# Reading a minibinder's interface with a flavodoxin-like domain

We start with a 67-residue minibinder of three helices, set against a flavodoxin-like domain-containing protein. Everything here comes from modeled structures, so take each effect on binding as a prediction rather than a measurement.

Here is the target: MNRAVVYYSLSGNTKEAAKVIARKLGAKIFEIDLVKPLPKNTVRQMIVGGMQSTFGRRPKIKGVPDNIDYYDEIILGMPVWAGMPASPVNTFIKNYGVADKIDAVFTFSGGGDNDRCLLQLSKSLKNLKNQVALADRNSNAAKDNQEKLEKFVMSIK

And here is the starting binder: MNFSNLPYDMPFSERLGVLKYFEEEAEEYAKELEEDGSDSEDLKLLREAEETGKLNRILAYMYLYFH

Predicted complex (target, then binder):
Amino acid sequence: MNRAVVYYSLSGNTKEAAKVIARKLGAKIFEIDLVKPLPKNTVRQMIVGGMQSTFGRRPKIKGVPDNIDYYDEIILGMPVWAGMPASPVNTFIKNYGVADKIDAVFTFSGGGDNDRCLLQLSKSLKNLKNQVALADRNSNAAKDNQEKLEKFVMSIK
Amino acid sequence: MNFSNLPYDMPFSERLGVLKYFEEEAEEYAKELEEDGSDSEDLKLLREAEETGKLNRILAYMYLYFH
């Protein structure tokens, strides 16, 4: 089984979780990013990012490997923006022919909730089998992150 | 206000102040984009949110769900 962890990360939470997951599964790891960066001003960054996700925008991305089709299983990591998947994730799911290979997702949010995000993802990810909602490291809910992550990895193995 | 460190359990009255600040910043950004003409995609998003009446709801969700 050839596994890849693909993730987008804005503040580093998703990146750190992706590294742990990839190591425990023996998976290759790939970071995707926006070609056109969000505004540098933090408030404007939140406004633009949230609107892109709310309106289902698919901005151009970089970092997807040319050999993405080699992998049998993709574990996809993302922050939640305005209750929805971060916009670069929309592009990855829709534009790279990989939706049927994405069978596990992990998300980061302020409170550790992903109900609306997961509902949206399930419209495109028909083979989704495993998911975990993790909380930002500054949230009280983050105390449960390690246990949740361990269960998530075990359910994939 | 340092928005990169906002508490997630903020009382309602403080959340309303943050939303108002986001609204003002969105309006200022839209004005700058109109005057500059440099980023028509961001302006289209702001106008769509305003026209659909969704801007305040989007900003409220962003406070809770942008990480």
């Amino acid at each position: 089984m050839n596994r890849a962890v693909v993730y987008y990360s804005l503040s580093g939470n998703t990146k750190e979780a992706a590294k742990v997951i990839a190591r425990k599964l023996g998976a290759k790891i790939f970071e995707i990013d926006l070609v056109k960066p969000l505004p540098k001003n933090t408030v404007r960054q939140m406004i633009v990012g949230g609107m892109q996700s709310t309106f289902g925008r698919r901005p151009k991305i970089k970092g997807v490997p040319d050999n993405i089709d080699y992998y049998d299983e993709i574990i996809l990591g993302m922050p939640v923006w305005a209750g929805m998947p971060a916009s670069p994730v929309n592009t990855f799911i829709k534009n790279y022919g990989v939706a049927d290979k994405i069978d596990a997702v992990f998300t980061f949010s302020g409170g550790g909730d992903n109900d609306r995000c997961l509902l949206q993802l399930s419209k495109s990810l028909k083979n989704l089998k495993n998911q975990v909602a993790l909380a930002d490291r500054n949230s009280n809910a983050a105390k449960d992150n390690q246990e949740k992550l361990e269960k998530f990895v075990m359910s994939i193995k | 206000m340092n928005f990169s460190n906002l508490p997630y359990d903020m009382p309602f009255s403080e959340r309303l102040g943050v939303l108002k600040y986001f609204e003002e910043e969105a309006e200022e950004y839209a004005k700058e984009l109109e005057e500059d003409g440099s980023d028509s995609e961001d302006l289209k998003l702001l106008r769509e949110a305003e026209e659909t009446g969704k801007l305040n709801r989007i900003l409220a969700y962003m406070y809770l769900y942008f990480h």

The binder's helices gather around a largely hydrophobic helical stretch of the target, including V43, M46, I47, M51 and F55. Binder acids pair with target R44 and R57, while the binder's tail reaches target S11 and W81. Each round mutates the best design so far, which we'll call the incumbent.

## The tail and the helical faces

Round one brings L55A and H67K. Binder L55 has no steady target contact, while H67 lies against target S109 and G110 and makes a backbone hydrogen bond to S11. With both in place, the binder is predicted to outperform the starting design, and it becomes the incumbent. K67 keeps those contacts and reaches target D136, plausibly a welcome neighbor for a positive charge. A55 grazes target M51, and binder D42 gains a salt bridge to target K36. Either mutation could be responsible.

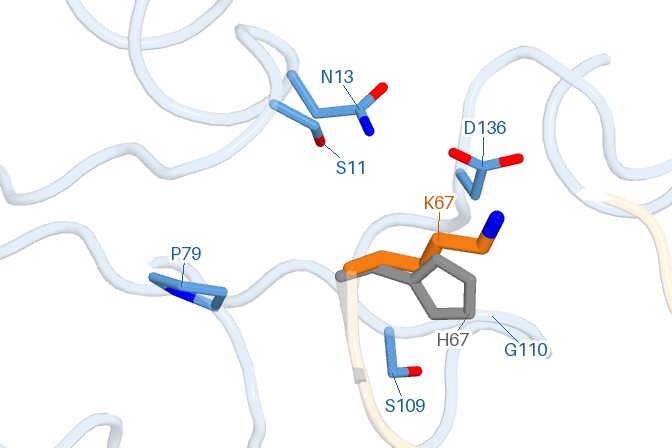
H67K near target S11, S109, G110 and D136, with the old side chain gray, the new one orange and target residues blue. These views use one predicted model apiece and draw its polar contacts as dashes; the description keeps to bonds found in a majority of the models.

Round two tries F22Y and A49L. Binder F22 rests on target V43 and M46, and A49 on target M51 and F55. When the pair is introduced, the modeled complex is much weaker. Y22 keeps the same partners, but L49 loses target F55, as does binder K54. Perhaps leucine crowds that spot, or the added hydroxyl suits its greasy surroundings poorly.

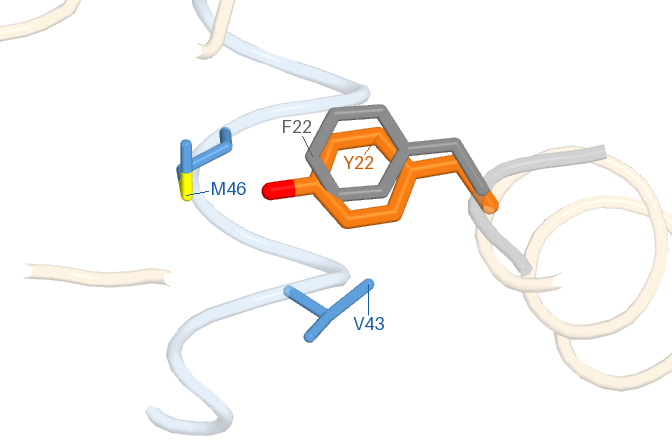
F22Y beside target V43 and M46.

Next come Y29I and L64N. Binder Y29 spreads over target P39, R44 and V48, whereas L64 only brushes target G110. Due to these mutations, the predicted interaction is badly undermined. No reliable pose emerges, so we can only suspect that isoleucine cannot replace the broad ring, or that asparagine unsettles the third helix.

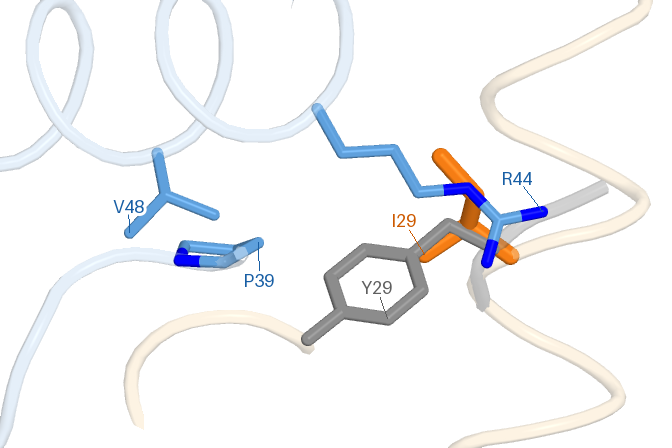
Y29I overlaid on the earlier pose, with target P39, R44 and V48.

Round four combines Y29F and E32D. Both original residues meet target R44, the tyrosine by packing and the glutamate through a salt bridge. If the binder takes these on, its engagement will likely be severely impaired. Its placement becomes uncertain, although we have removed only a hydroxyl and a methylene. The fit around that arginine may be exacting.

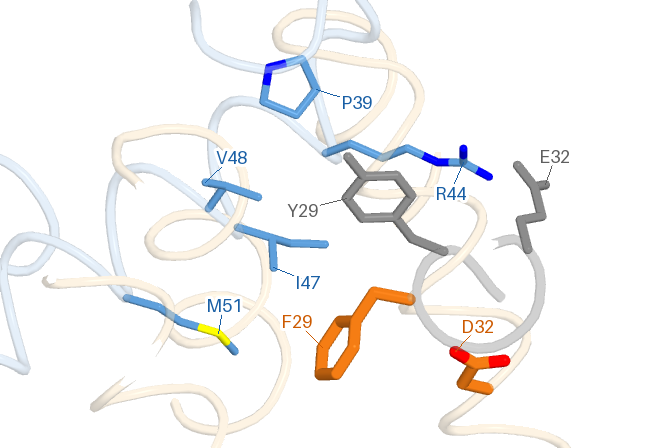
Y29F and E32D overlaid on the earlier pose, near target P39, R44 and V48.

Now consider E25Y with K67Q. Binder E25 bridges to target R44 and touches V43 and I47, while K67 sits by target S11, S109, G110 and D136. The flag on this pair is a possible large affinity loss. Y25 hydrogen-bonds to target N41 but cannot form the salt bridge, and Q67 merely skims target L10 and S11. Losing charges at distant sites may loosen both.

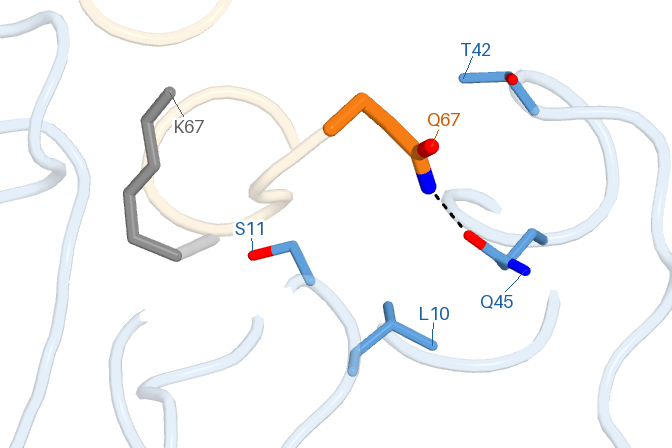
K67Q near target L10 and S11, with the old binder overlaid on the new pose.

Round six makes F3S and A49F. Binder F3 leans on target V43, and A49 faces target M51 and F55. With these in place, the binder is predicted to fall far short of the incumbent. There is no dependable pose to inspect, but serine gives up hydrophobic surface, and phenylalanine may be too large for the alanine's space.

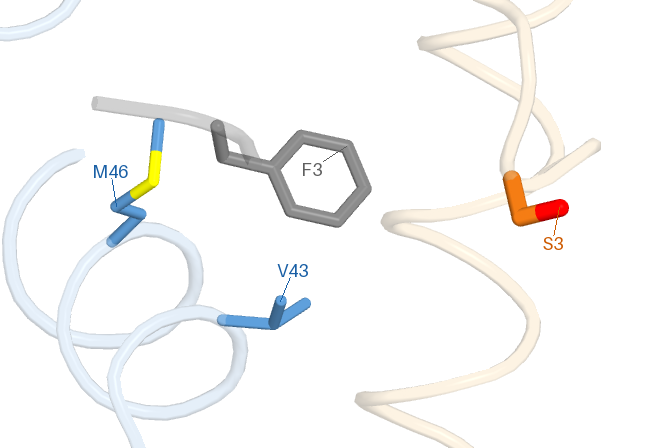
F3S overlaid on the earlier pose, with target V43 and M46.

Round seven pairs E25L with F66T. Binder E25 supplies a salt bridge to target R44, and F66 nestles among target L10, Q45, M46, G49 and W81. When both are introduced, the computed complex is far weaker. L25 retains only target V43, and T66 finds no lasting partner. Threonine is probably too small for the ring's pocket, though the lost bridge may matter too.

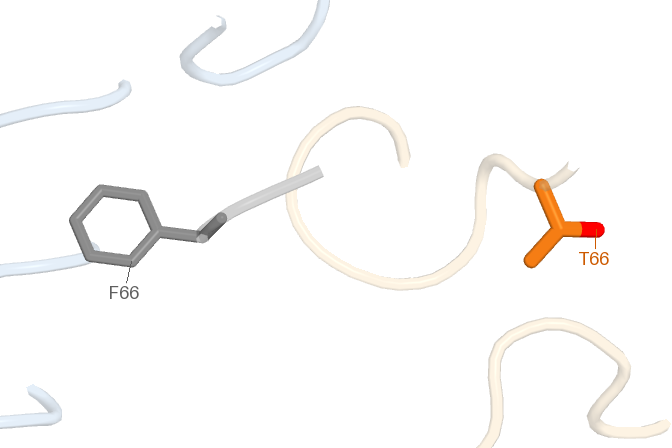
F66T, with the old binder overlaid on the new pose and no target residue close enough to draw.

Then we have K54F and Y65L. Binder K54 touches target F55, and Y65 lies along target V80, A82 and G83. Due to this pair, the modeled interaction is greatly undermined. Without a trustworthy pose the cause stays open, though leucine may cover that target loop less well than a flat ring.

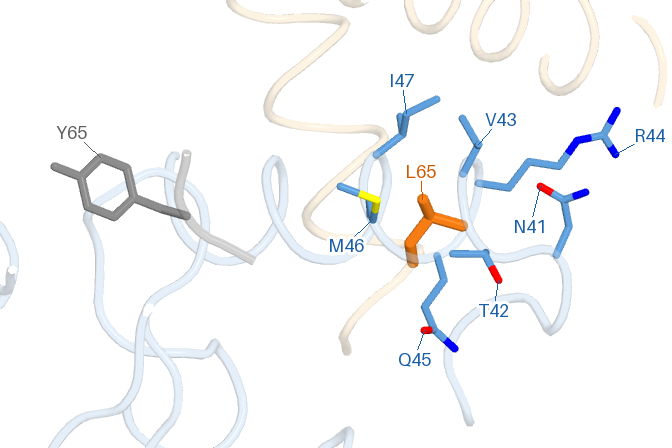
Y65L overlaid on the earlier pose, with target N41 through I47.

Round nine takes A49L with I58V. Binder A49 and I58 share target M51 and F55, and I58 also meets target G50 and T54. If the binder adopts both, its engagement will likely be impaired. L49 again holds only target M51, and V58 has no consistent contact. Valine may simply fall short of a surface that isoleucine reaches.

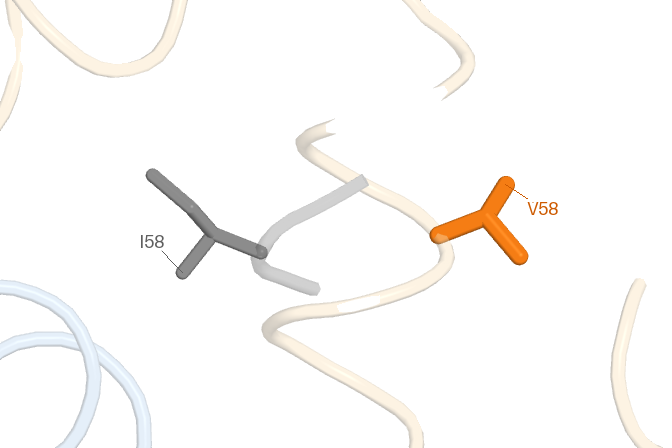
I58V, with the old binder overlaid on the new pose and no target residue near enough to show.

Round ten introduces E25F and Y29L, where the original side chains both pack against target R44 and the glutamate pairs with its charge. Here the flag is a possible steep drop in affinity. The model cannot place this binder with confidence. Purely hydrophobic replacements plausibly leave the arginine without the polar company it needs.

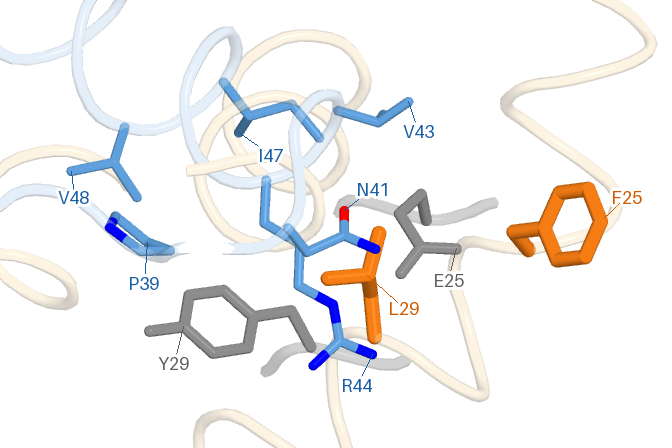
E25F and Y29L overlaid on the earlier pose, around target V43, R44 and V48.

## Around target M51 and its neighbors

Round eleven makes E41A, L45D and I58R. Binder E41 bridges to target K36, L45 covers target M51, Q52, F55 and R57, and I58 shares that M51 and F55 patch. With all three in place, the binder is predicted to underperform the incumbent badly. No credible pose results. Burying charges on a hydrophobic patch is probably costly, and an acid is gone besides.

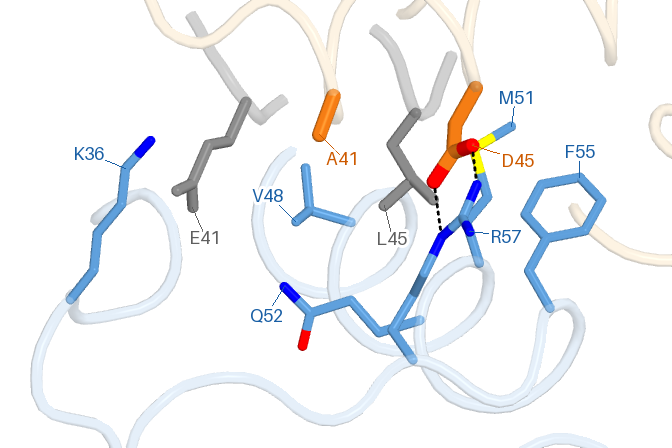
L45D and E41A with target K36, M51, F55 and R57.

Next are N5V, L45Q and A49V. Binder N5 grazes target N138, while L45 and A49 both rest on target M51 and F55. When these are introduced, the predicted complex is much weaker. The pose shifts, with binder F3 moving from target V43 to W81. V49 keeps its partners and V5 remains peripheral, but Q45 holds only target Q52, suggesting that an amide suits the greasy patch poorly.

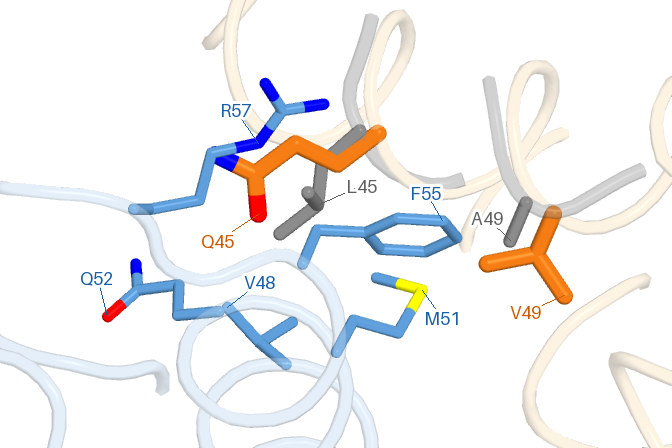
L45Q and A49V beside target M51, Q52 and F55.

Round thirteen tries F3H and L45V. Binder F3 contacts target V43, and L45 stretches from target M51 to R57. Due to these mutations, the interaction is expected to be undermined. H3 loses steady contact, while V45 keeps target M51 and Q52 but misses F55 and R57. Valine has leucine's chemistry and apparently lacks its reach, though histidine may share the blame.

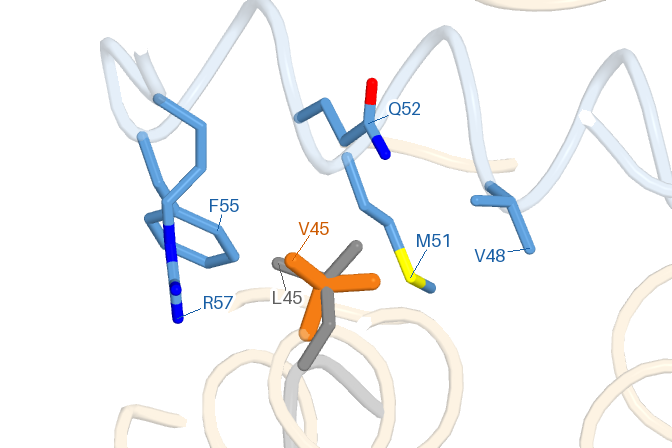
L45V with target M51, Q52, F55 and R57.

Round fourteen brings Y61R and M62A. Binder Y61 packs against target A82 and R116, hydrogen-bonding to the latter, and M62 lies on target M46, I47 and G50. If the binder takes on both, its engagement will likely be enhanced, so this is our new incumbent. Yet R61, still on target A82, puts a like charge near R116, and A62 only brushes target M46 and A82. The contacts don't explain this gain.

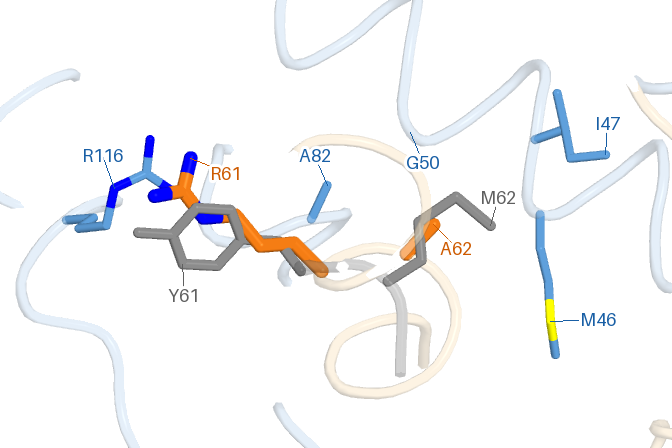
M62A and Y61R near target M46, I47, A82 and R116.

Now come E25Q and L45A. In this incumbent, binder E25 still bridges to target R44, and L45 touches target M51, Q52 and R57. The flag on the pair is a possible major affinity loss. Q25 trades the salt bridge for a hydrogen bond, and A45 loses target R57. Binder E28 picks up target R44, but binder D39 and D42 release target K36. Weaker charge pairing and thinner packing could both contribute.

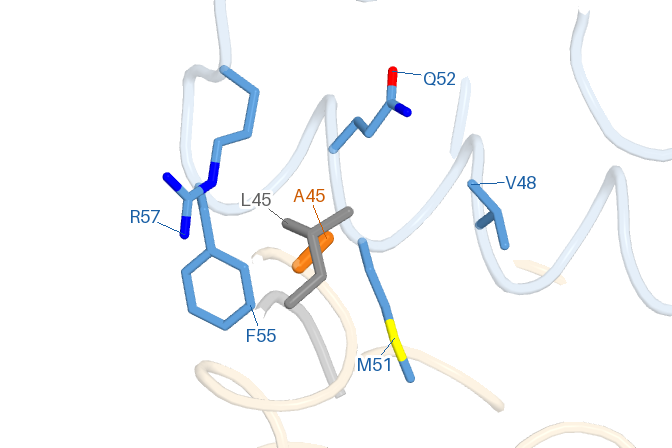
L45A facing target M51, Q52 and R57.

Round sixteen combines M1E and L45S. Binder M1 has no regular partner, and L45 sits on target M51, Q52 and R57. With these in place, the binder is predicted to trail the incumbent by a wide margin. E1 stays out of contact, S45 offers only a hydrogen bond to target R57, and the tail loses its backbone bonds to target A82 and S11. Lost leucine packing seems the likelier cause.

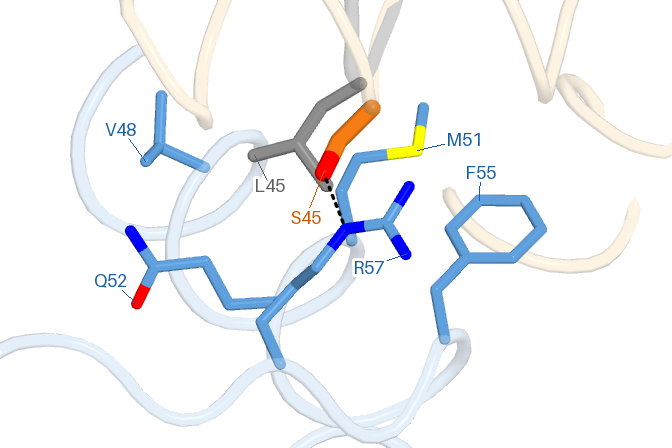
L45S near target M51, Q52 and R57.

## Around target V43 and M46

Round seventeen makes F22V and E32D. Binder F22 covers target V43 and M46, and E32 pairs with target R44. When both are introduced, the modeled complex is far weaker. D32 keeps the salt bridge, but V22 exchanges target V43 for I47, and the tail's backbone bonds to target A82 and S11 disappear. The smaller side chains may change how the whole binder seats.

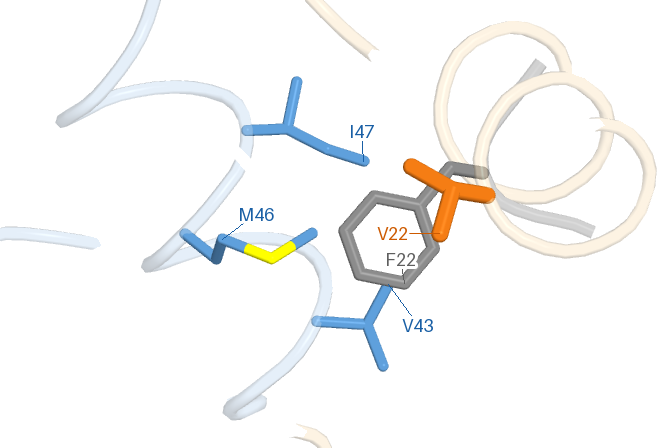
F22V with target V43, M46 and I47.

Round eighteen brings N2D, S4M and Y63I. Binder N2 and Y63 have no steady target contact, and S4 just grazes target T42. Due to these mutations, the predicted interaction is reinforced, and they carry forward. M4 packs against target T42 and M46, I63 lightly touches M46, and D2 remains free. Extra hydrophobic cover is a plausible reason, though no mutation is tested alone.

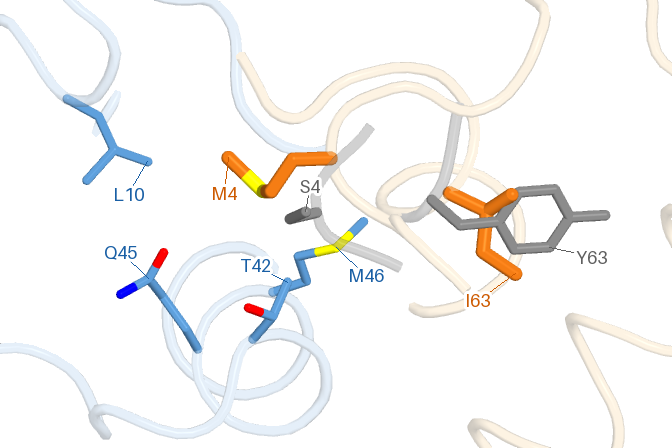
S4M and Y63I near target T42 and M46.

## What the target asks of a binder

That incumbent is the best design overall, carrying N2D, S4M, L55A, Y61R, M62A, Y63I and H67K. It has a confidently modeled interface and is predicted to bind far better than the start.

Here is its sequence: MDFMNLPYDMPFSERLGVLKYFEEEAEEYAKELEEDGSDSEDLKLLREAEETGKANRILARAILYFK

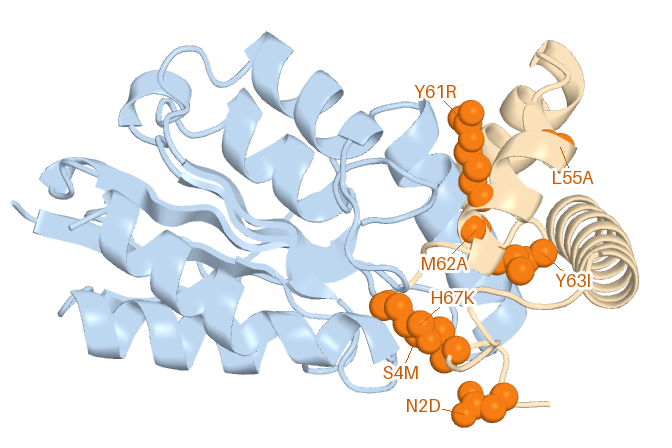
The final complex, with the target pale blue, the binder pale orange and side chains that differ from the start as orange spheres.

Because the mutations come in groups, our lessons about single positions are inferences. The predictions favor hydrophobic cover along the target's helical stretch: binder F3, M4 and F22 around target V43 and M46, and binder L45, a small A49 and I58 around target M51 and F55. They favor binder E25, Y29 and E32 around target R44, with further acids facing target K36 and R57. In the tail, they favor aromatic Y65 and F66 by the target's W81 loop, and K67 near target S11 and D136.

They argue against shortening L45 or I58 or making either polar, enlarging A49, neutralizing E25, replacing Y29, or removing the tail's rings. Binder positions 61 and 62 accept arginine and alanine together, but the main hydrophobic contacts and the partners of target R44 look best left intact.